Antibody variants against a SirA family protein

The target is a SirA family protein from Sulfolobaceae.

Target sequence: MSEEVDLTKQSGGCGANSPAVTLMKTWLEKGGNRNIKVVATPGVQVDQVEMWVAAMSEQGVKLIEKKIEDGKVVFTISLP

Starting antibody Fv, numbered sequentially along each chain: VH: EVTLKESGPALVKPTQTLTLTCTFSGFSLSTTPVGIGWIRQPPGKALEWLANILWSGYIYYNPSLKNRLTISKDTSKNQVVLTMTNMDPVDTATYYCARSKFLGFEVWGQGTMVTVSS VL: DIQMTQSPSSLSASVGDRVTITCLASEDIVLMLAWYQQKPGKAPKLLIYAASLLKSGVPSRFSGSGSGTDYTLTISSLQPEDFATYYCQQVLDYPYTFGGGTKVEIK

Predicted complex (target, then binder):
């Protein structure tokens, strides 16, 4: 039941459509107790994913895996 | 324990360039996915965000001040430096550096008061 | 720029009172809001992030709520150490704007 969040289909790294807002909505709207796969372009998107995971670590969000595939970064993130 | 401390001149003259240094300890800006930001507060007034620099090197400036500000980091010295050109008496404020984790500024320095007058 | 309107600008209260402070954003900030406490001569201290999440070590009498453009900080039973100025800040989009502050004073 893994969900894939493909951030590479978005432009920009701020505002209501930013990677961080997208991750927050994914967790709060679709629930936790699962892993998700997040695909990001190196640069601002990767930075926002890493910062979001660090920011939400007090709440139990964890980075399980980070790897590079075809010039993109793929994260596996645990949502409590 | 994470700490930050601002250093720089207490007094500058109008038109001069202000240089402030944030020295921090308890984490590395090269490996920790956080940022360092600068915020100022004129006496008796509200807080104003100035700039952020991220561990990755990305930089963000307040657009109203972008042509006056430069932020840089020296990760080997655990320092972030802010310069602000063409200082004016309205820039008199306490200047803070703070560590950001995207969703807020979690740890702040004590602040340094900078007075701009002839 | 996203404008943050904080109200009231000041209030007087007694120890034990319930205090509420409101922050209005000029556009939907999607829970991307922080609350800070600042005592005279000191740096601000982060209380709440993501609108409702309590920073570690902050007393549970502090709570945050709201969505969209309307956000509230509540102190359920005011203590002597809570007399301070409180600021909200949106962290959705640069520049990260602050509210004007709310000074909480002893009645």
């Amino acid at each position: 039941m893994s969900e894939e969040v493909d951030l590479t289909k978005q432009s920009g790294g701020c505002g209501a459509n930013s990677p961080a807002v997208t991750l927050m909505k994914t967790w709060l709207e679709k629930g936790g107790n699962r892993n998700i796969k997040v695909v990001a372009t190196p640069g601002v998107q990767v930075d926002q994913v890493e910062m979001w995971v660090a920011a939400m670590s007090e709440q139990g969000v964890k980075l399980i895996e980070k790897k590079i595939e075809d010039g993109k970064v793929v994260f596996t993130i645990s949502l409590p | 324990e994470v700490t930050l401390k601002e250093s720089g001149p207490a007094l500058v003259k109008p038109t001069q360039t202000l240089t402030l240094t944030c020295t921090f300890s308890g984490f590395s800006l090269s490996t920790t996915p956080v940022g360092i930001g600068w915020i100022r507060q004129p006496p008796g007034k509200a807080l104003e965000w100035l700039a952020n620099i991220l561990w990755s090197g990305y930089i963000y400036y307040n657009p109203s001040l972008k042509n006056r500000l430069t932020i840089s980091k020296d990760t080997s010295k655990n320092q972030v430096v802010l310069t602000m050109t063409n200082m004016d008496p309205v820039d008199t404020a306490t200047y803070y550096c703070a560590r950001s984790k995207f969703l807020g500024f979690e740890v702040w320095g004590q602040g340094t008061m900078v007075t701009v007058s002839s | 720029d996203i404008q943050m309107t904080q109200s009231p600008s000041s209030l007087s209260a007694s120890v034990g009172d319930r205090v509420t402070i409101t922050c209005l954003a000029s556009e939907d900030i999607v829970l991307m809001l922080a609350w800070y406490q600042q005592k005279p001569g000191k740096a601000p201290k982060l209380l709440i992030y993501a609108a409702s999440l309590l920073k570690s070590g902050v007393p549970s009498r502090f709570s945050g709520s709201g969505s969209g453009t309307d956000y509230t900080l509540t102190i359920s039973s005011l203590q002597p150490e809570d007399f301070a100025t409180y600021y909200c800040q949106q962290v959705l989009d640069y520049p990260y704007t602050f509210g004007g502050g709310t000074k909480v004073e002893i009645k």

All structures and binding outcomes here are computed predictions, and none comes from an experiment.

Trial 1 makes H:S100T in CDR-H3 (H: and L: mark the antibody's heavy and light chains, and target residues have no prefix). The edit is expected to enhance affinity, and this variant becomes the working design. Serine and threonine both only graze Met51, so the benefit may be indirect, with the branched side chain adjusting the loop. H:Lys101 gains contact with Ala54 and H:Leu103 with Met24, while H:Phe102 leaves Ala20.

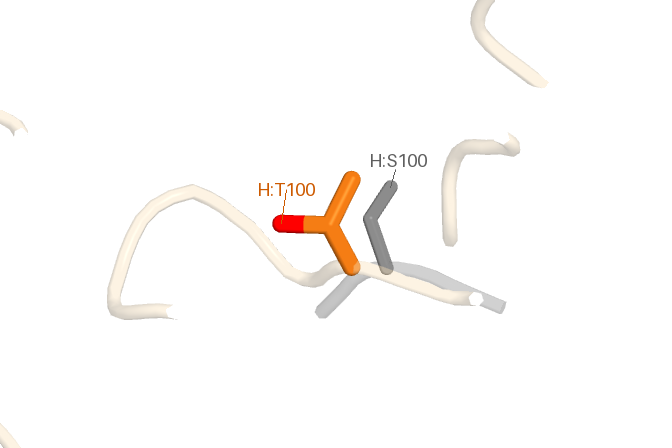
H:S100T is shown with the old side chain gray and the new orange; target residues, blue in close-ups, are too distant to appear here. Here and below, any dashes link polar atoms that lie close in one sampled model; the description keeps to bonds found in a majority of the models.

Trial 2, H:F102L, is predicted to stabilize the complex and is carried forward. Leucine keeps the phenylalanine's contacts with Gln48 and Met51 and adds Trp52. A branched aliphatic group seems to fit this helical surface better than a flat ring.

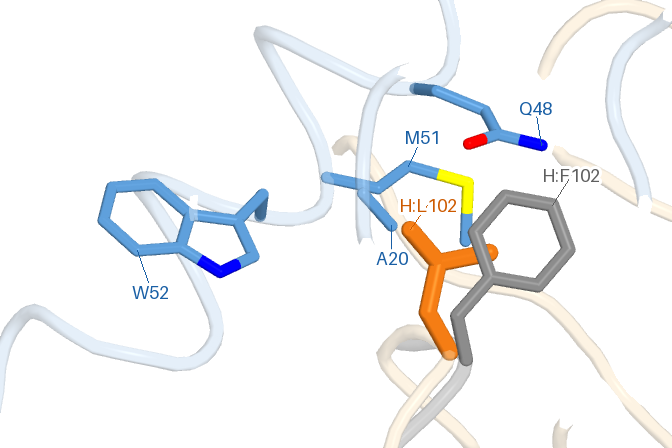
H:F102L is shown with Ala20, Gln48, Met51 and Trp52.

Trial 3, L:L92K in CDR-L3, is expected to reduce affinity and is dropped. Leucine lies against Gly15 in a target loop, and their backbones share a hydrogen bond. Lysine loses both interactions and only brushes Val21, suggesting that a long, charged side chain sits poorly here. L:Tyr49 also loses its contacts with Met56 and Glu58.

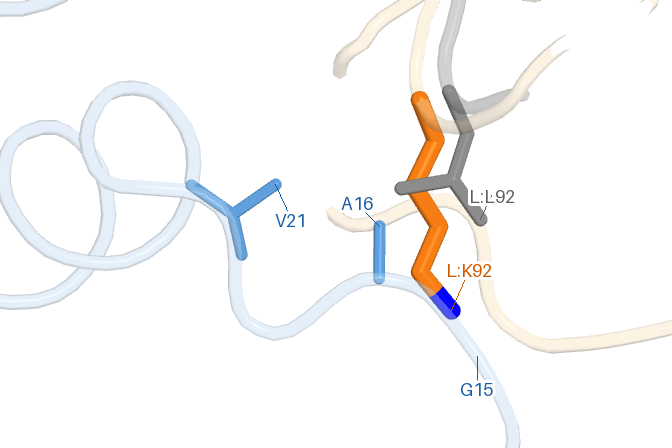
L:L92K is shown with Gly15, Ala16 and Val21.

Trial 4 combines H:L102A with L:M32Q. The pair is expected to hurt, so neither stays. Alanine retains Met51 but falls short of Gln48 and Trp52, whereas glutamine touches Val21 as methionine does. Met24 loses contact with H:Leu103 and L:Ala50, and L:Tyr49 no longer rests against Glu58. Shortening the leucine is a plausible cause, but the edits are not separated.

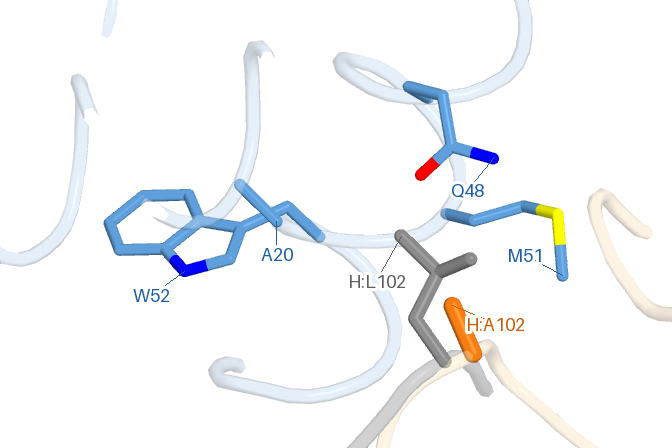
H:L102A is shown with Ala20, Gln48, Met51 and Trp52.

Trial 5, L:L31F in CDR-L1, leaves predicted affinity about the same and is not adopted. Leucine only skims Leu28, and phenylalanine finds no lasting partner. The backbone hydrogen bond between L:Leu92 and Gly15 disappears without evident cost, so its loss alone probably does not explain trial 3.

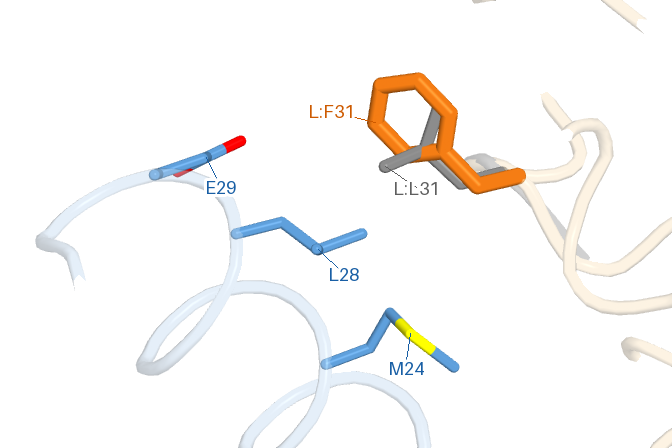
L:L31F is shown with Met24, Leu28 and Glu29.

Trial 6 pairs H:S56H with L:L54D and is predicted to destabilize the complex, so the working design stands. Histidine keeps serine's hydrogen bond to Asp47 and also presses against that residue. Aspartate loses the leucine's backbone hydrogen bond to Gln59 and sits near Glu58. Crowding at Asp47 or repulsion from Glu58 could each be responsible.

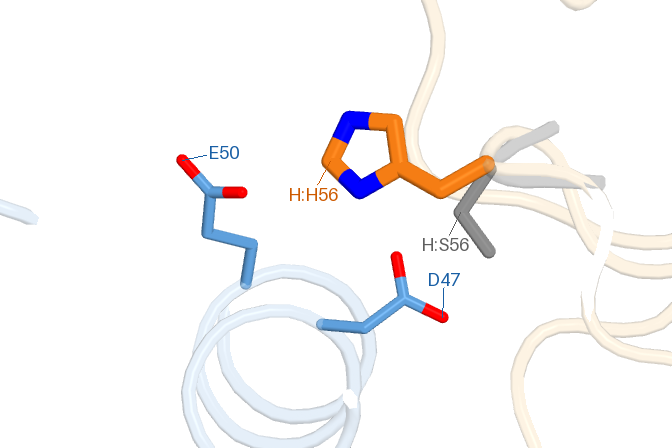
H:S56H is shown with Asp47 and Glu50.

In trial 7, H:L54F in CDR-H2 is expected neither to help nor to hurt, and leucine stays. Either hydrophobic side chain covers Met51. The larger ring adds no new partner, and neighboring H:Trp55 loses contact with Glu50.

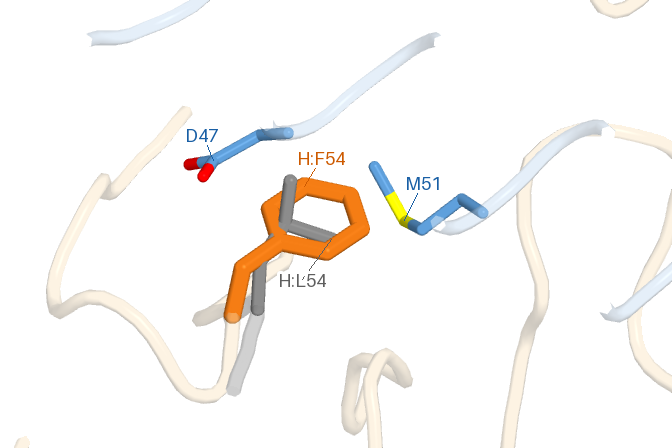
H:L54F is shown with Asp47 and Met51.

Trial 8 makes the framework edit L:Y49S, which is expected to reduce affinity and is discarded. Tyrosine lies against Met56 and Glu58 and forms hydrogen bonds to Glu58 and Gln59. Serine also has a hydroxyl but is apparently too short to deliver it, making no lasting target contact. H:Leu102 loses Gln48 as well. Framework residues can matter as much as loop residues.

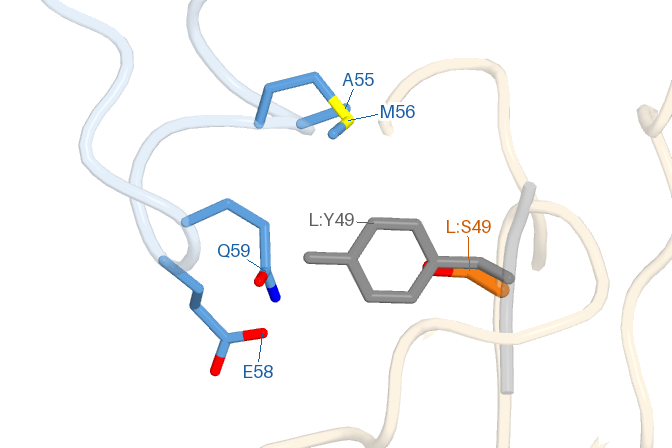
L:Y49S is shown with Ala55, Met56, Glu58 and Gln59.

Trial 9 joins L:L31S and L:L54S, with no appreciable change in predicted stability, and both leucines remain. The first edit gives up a marginal contact with Leu28, the second the backbone hydrogen bond to Gln59. That bond therefore seems dispensable and is unlikely to account for trial 6 by itself.

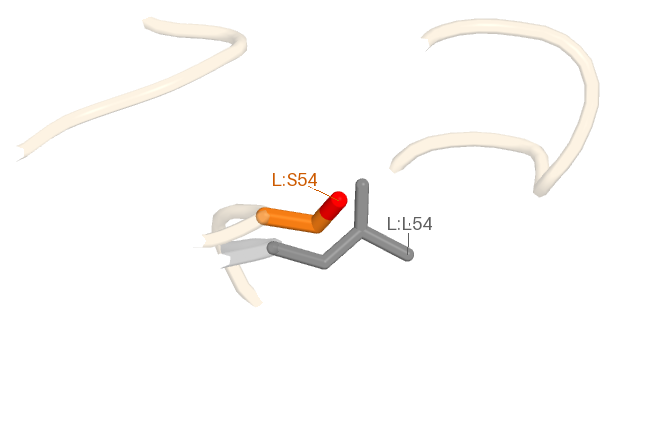
L:L54S is shown, with no target residue near enough to draw.

Trial 10 introduces H:G35A and H:L102V, which together are predicted to destabilize the complex and are set aside. Position H:35 remains at the fringe of Met51. Valine touches Ala20 and Met51 but loses Gln48 and Trp52. Elsewhere, H:Trp55 loses Met51 and H:Leu54 gains Asp47. As in trial 4, shorter reach at H:102 is a likely cause, though the other edit may contribute.

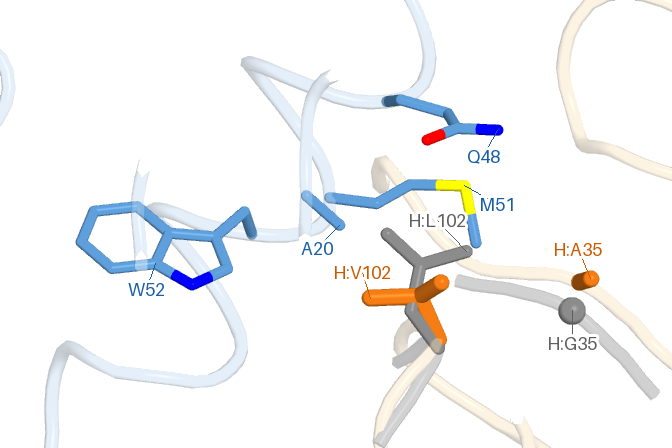
H:L102V and H:G35A are shown with Ala20, Gln48, Met51 and Trp52.

Trial 11, H:L102F with L:S56N, is expected to hurt and is not kept. Asparagine preserves the backbone hydrogen bond to Glu58 and adds another hydrogen bond and close contact there. Phenylalanine holds Met51 but trades Gln48 and Trp52 for Ala20. Since trial 2 isolates a preference for leucine, the ring probably costs more than any benefit from asparagine.

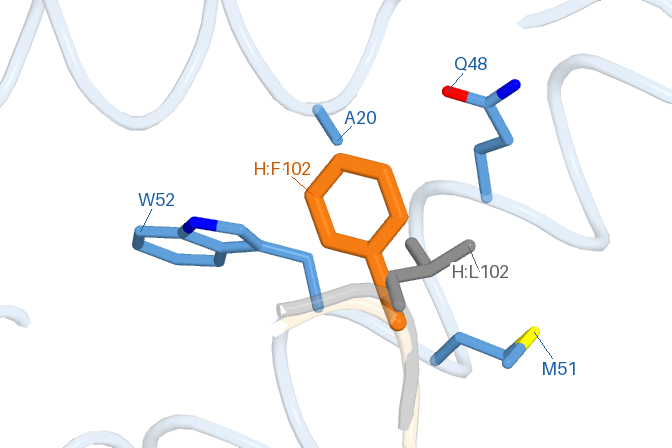
H:L102F is shown with Ala20, Gln48, Met51 and Trp52.

Trial 12, L:L54Y, is expected to leave affinity essentially unchanged, and the working design stays as it is. The backbone hydrogen bond to Gln59 persists and the ring gains no partner, while L:Tyr49 loses its packing against Glu58. With leucine, serine and tyrosine faring alike, size seems unimportant here.

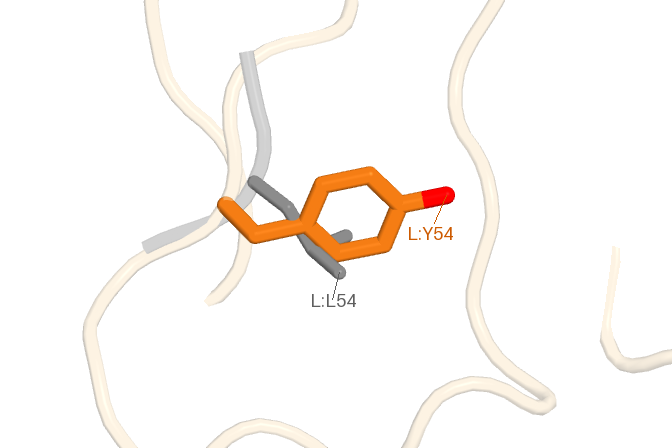
L:L54Y is shown, with no target residue near enough to draw.

Trial 13, H:S56N, is predicted to destabilize the complex severely, and serine is retained. Asparagine still forms a hydrogen bond to Asp47, but the surrounding contacts loosen: H:Trp55 loses Glu50, H:Tyr58 loses Gly43 and H:Leu102 loses Gln48, although L:Ser56 gains packing against Glu58. A larger residue may disturb how CDR-H2 sits, which would also fit the histidine of trial 6. The contacts only partly explain so large an effect.

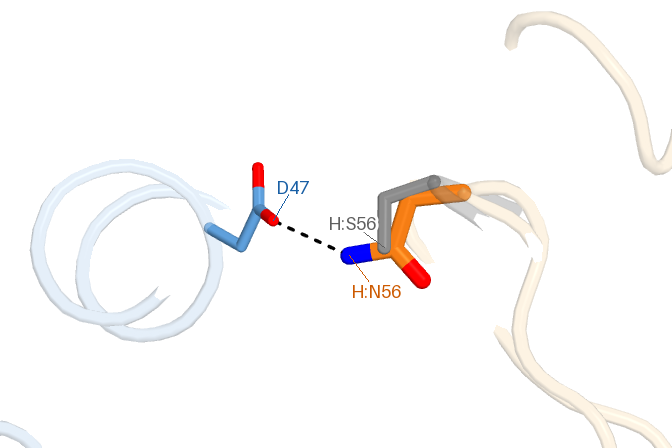
H:S56N is shown with Asp47.

Trial 14 combines H:W55Y with L:V30H. The pair is expected to enhance affinity, and both enter the working design. Tyrosine keeps tryptophan's contacts with Asp47, Glu50 and Met51, including the hydrogen bond to Asp47, and adds one to Glu50. A ring bearing a hydroxyl plausibly suits this mix of acidic and nonpolar groups. Histidine keeps Val21 and exchanges Lys25 for Ala16. Meanwhile, H:Leu54 gains Asp47 and L:Tyr49 loses Met56. Neither edit can be credited alone.

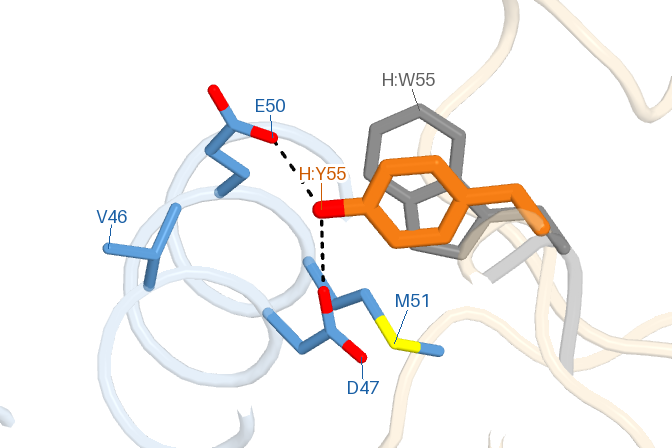
H:W55Y is shown with Val46, Asp47, Glu50 and Met51.

Trial 15, L:L92I, makes little difference to predicted affinity and is not carried forward. Isoleucine stays against Gly15, forms the backbone hydrogen bond that leucine lacks in the current model, and reaches Val21, while H:Leu54 loses Asp47. Set beside the lysine of trial 3, this suggests a preference for branched hydrophobic side chains.

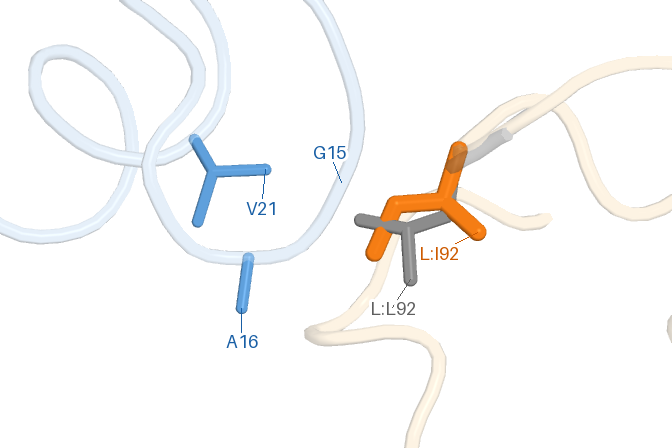
L:L92I is shown with Gly15, Ala16 and Val21.

In trial 16, H:P33G in CDR-H1 is predicted to be neutral, so proline remains. Proline rests on Glu50 and Met51, which glycine scarcely reaches. H:Leu54 also loses Asp47, and H:Leu102 loses Gln48. Adjacent H:Thr32 now meets Glu50, which may partly compensate.

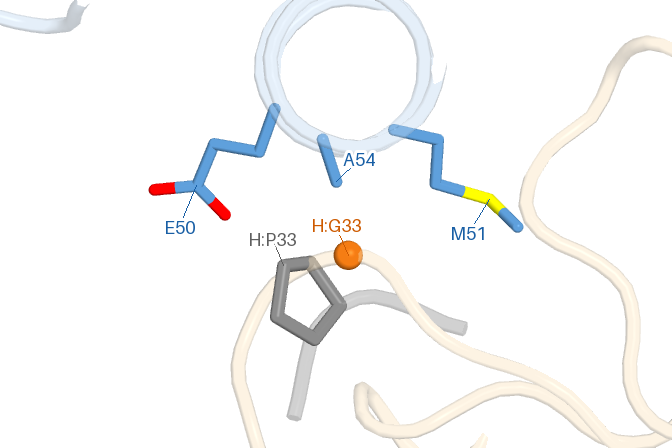
H:P33G is shown with Glu50, Met51 and Ala54.

Trial 17 makes H:Y58M and H:Y60L, which are expected neither to help nor to hurt as a pair and are left out. Methionine keeps Val44 but gives up Gly43 and Asp47, and leucine loses a faint contact with Val44. Neither ring appears essential at this edge of the site.

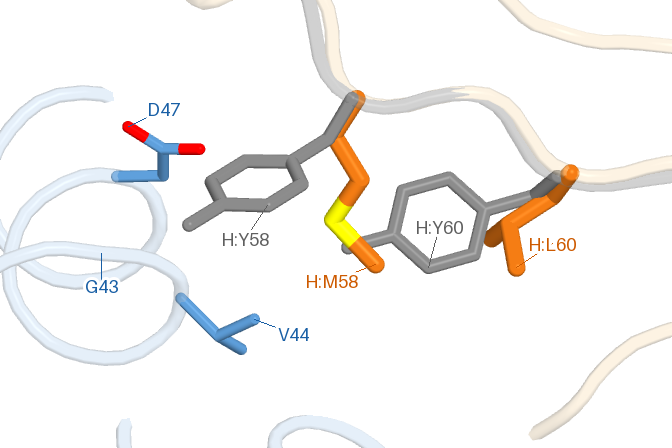
H:Y58M and H:Y60L are shown with Gly43, Val44 and Asp47.

Trial 18, H:L54H with L:H30S, leaves predicted stability about level and is not adopted. The new histidine keeps leucine's contacts with Asp47 and Met51 and adds a hydrogen bond to Asp47, while H:Tyr55 loses its own bond to that residue. Serine loses Ala16 and only grazes Val21 and Lys25. Elsewhere, H:Ser56 settles against Asp47, H:Tyr58 bonds to the Val44 backbone and H:Leu102 loses Ala20. The gains and losses may cancel, or each may be small.

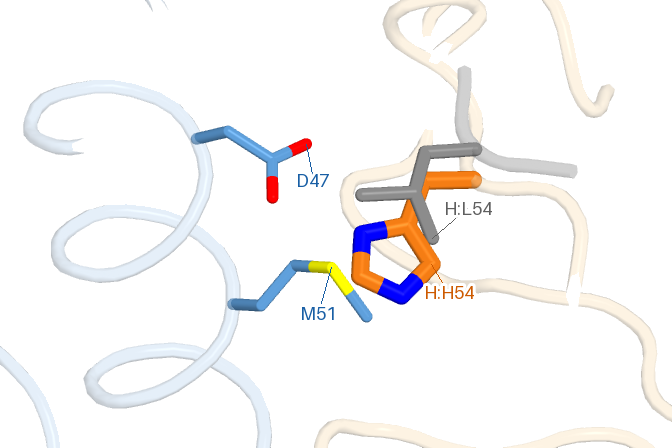
H:L54H is shown with Asp47 and Met51.

The best design overall is that of trial 14, carrying H:S100T, H:F102L, H:W55Y and L:V30H. It is predicted to bind far better than the start, and its interface is modelled with confidence.

Final sequence: VH: EVTLKESGPALVKPTQTLTLTCTFSGFSLSTTPVGIGWIRQPPGKALEWLANILYSGYIYYNPSLKNRLTISKDTSKNQVVLTMTNMDPVDTATYYCARTKLLGFEVWGQGTMVTVSS VL: DIQMTQSPSSLSASVGDRVTITCLASEDIHLMLAWYQQKPGKAPKLLIYAASLLKSGVPSRFSGSGSGTDYTLTISSLQPEDFATYYCQQVLDYPYTFGGGTKVEIK

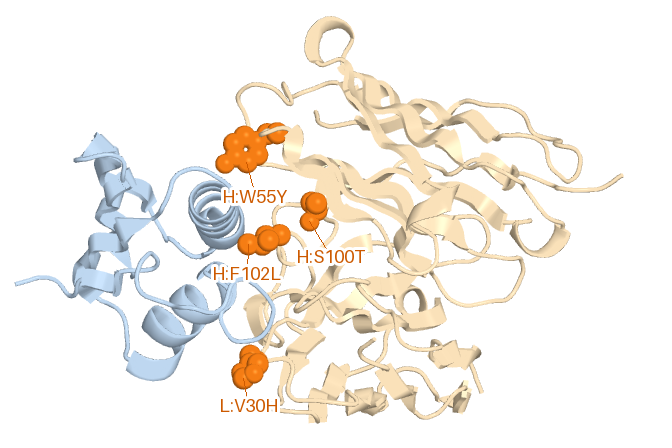
The whole final complex is shown with the target pale blue, the binder pale orange and side chains that differ from the start as orange spheres.

The predictions favor a binder that covers the target's hydrophobic patch around Met51 and offers polar partners to the acidic residues on either side. At the center, they favor leucine at H:102, the only residue tried there that reaches Trp52, with threonine nearby at H:100. Toward Asp47 and Glu50, they favor a small hydrogen-bond donor, serine, at H:56 and an aromatic donor at H:55, where tyrosine is supported only jointly with histidine at L:30. Toward Glu58 and Gln59, they favor the long reach of L:Tyr49, alongside an untested salt bridge from L:Lys55 to Glu58. Against Gly15, they favor leucine or isoleucine at L:92.

The same predictions argue against asparagine at H:56, phenylalanine at H:102, serine at L:49 and lysine at L:92. Paired edits also cast doubt on short side chains at H:102, histidine at H:56 and aspartate at L:54. Positions L:31, H:33, H:54, H:58 and H:60 tolerate the replacements tried, with no expected gain in affinity.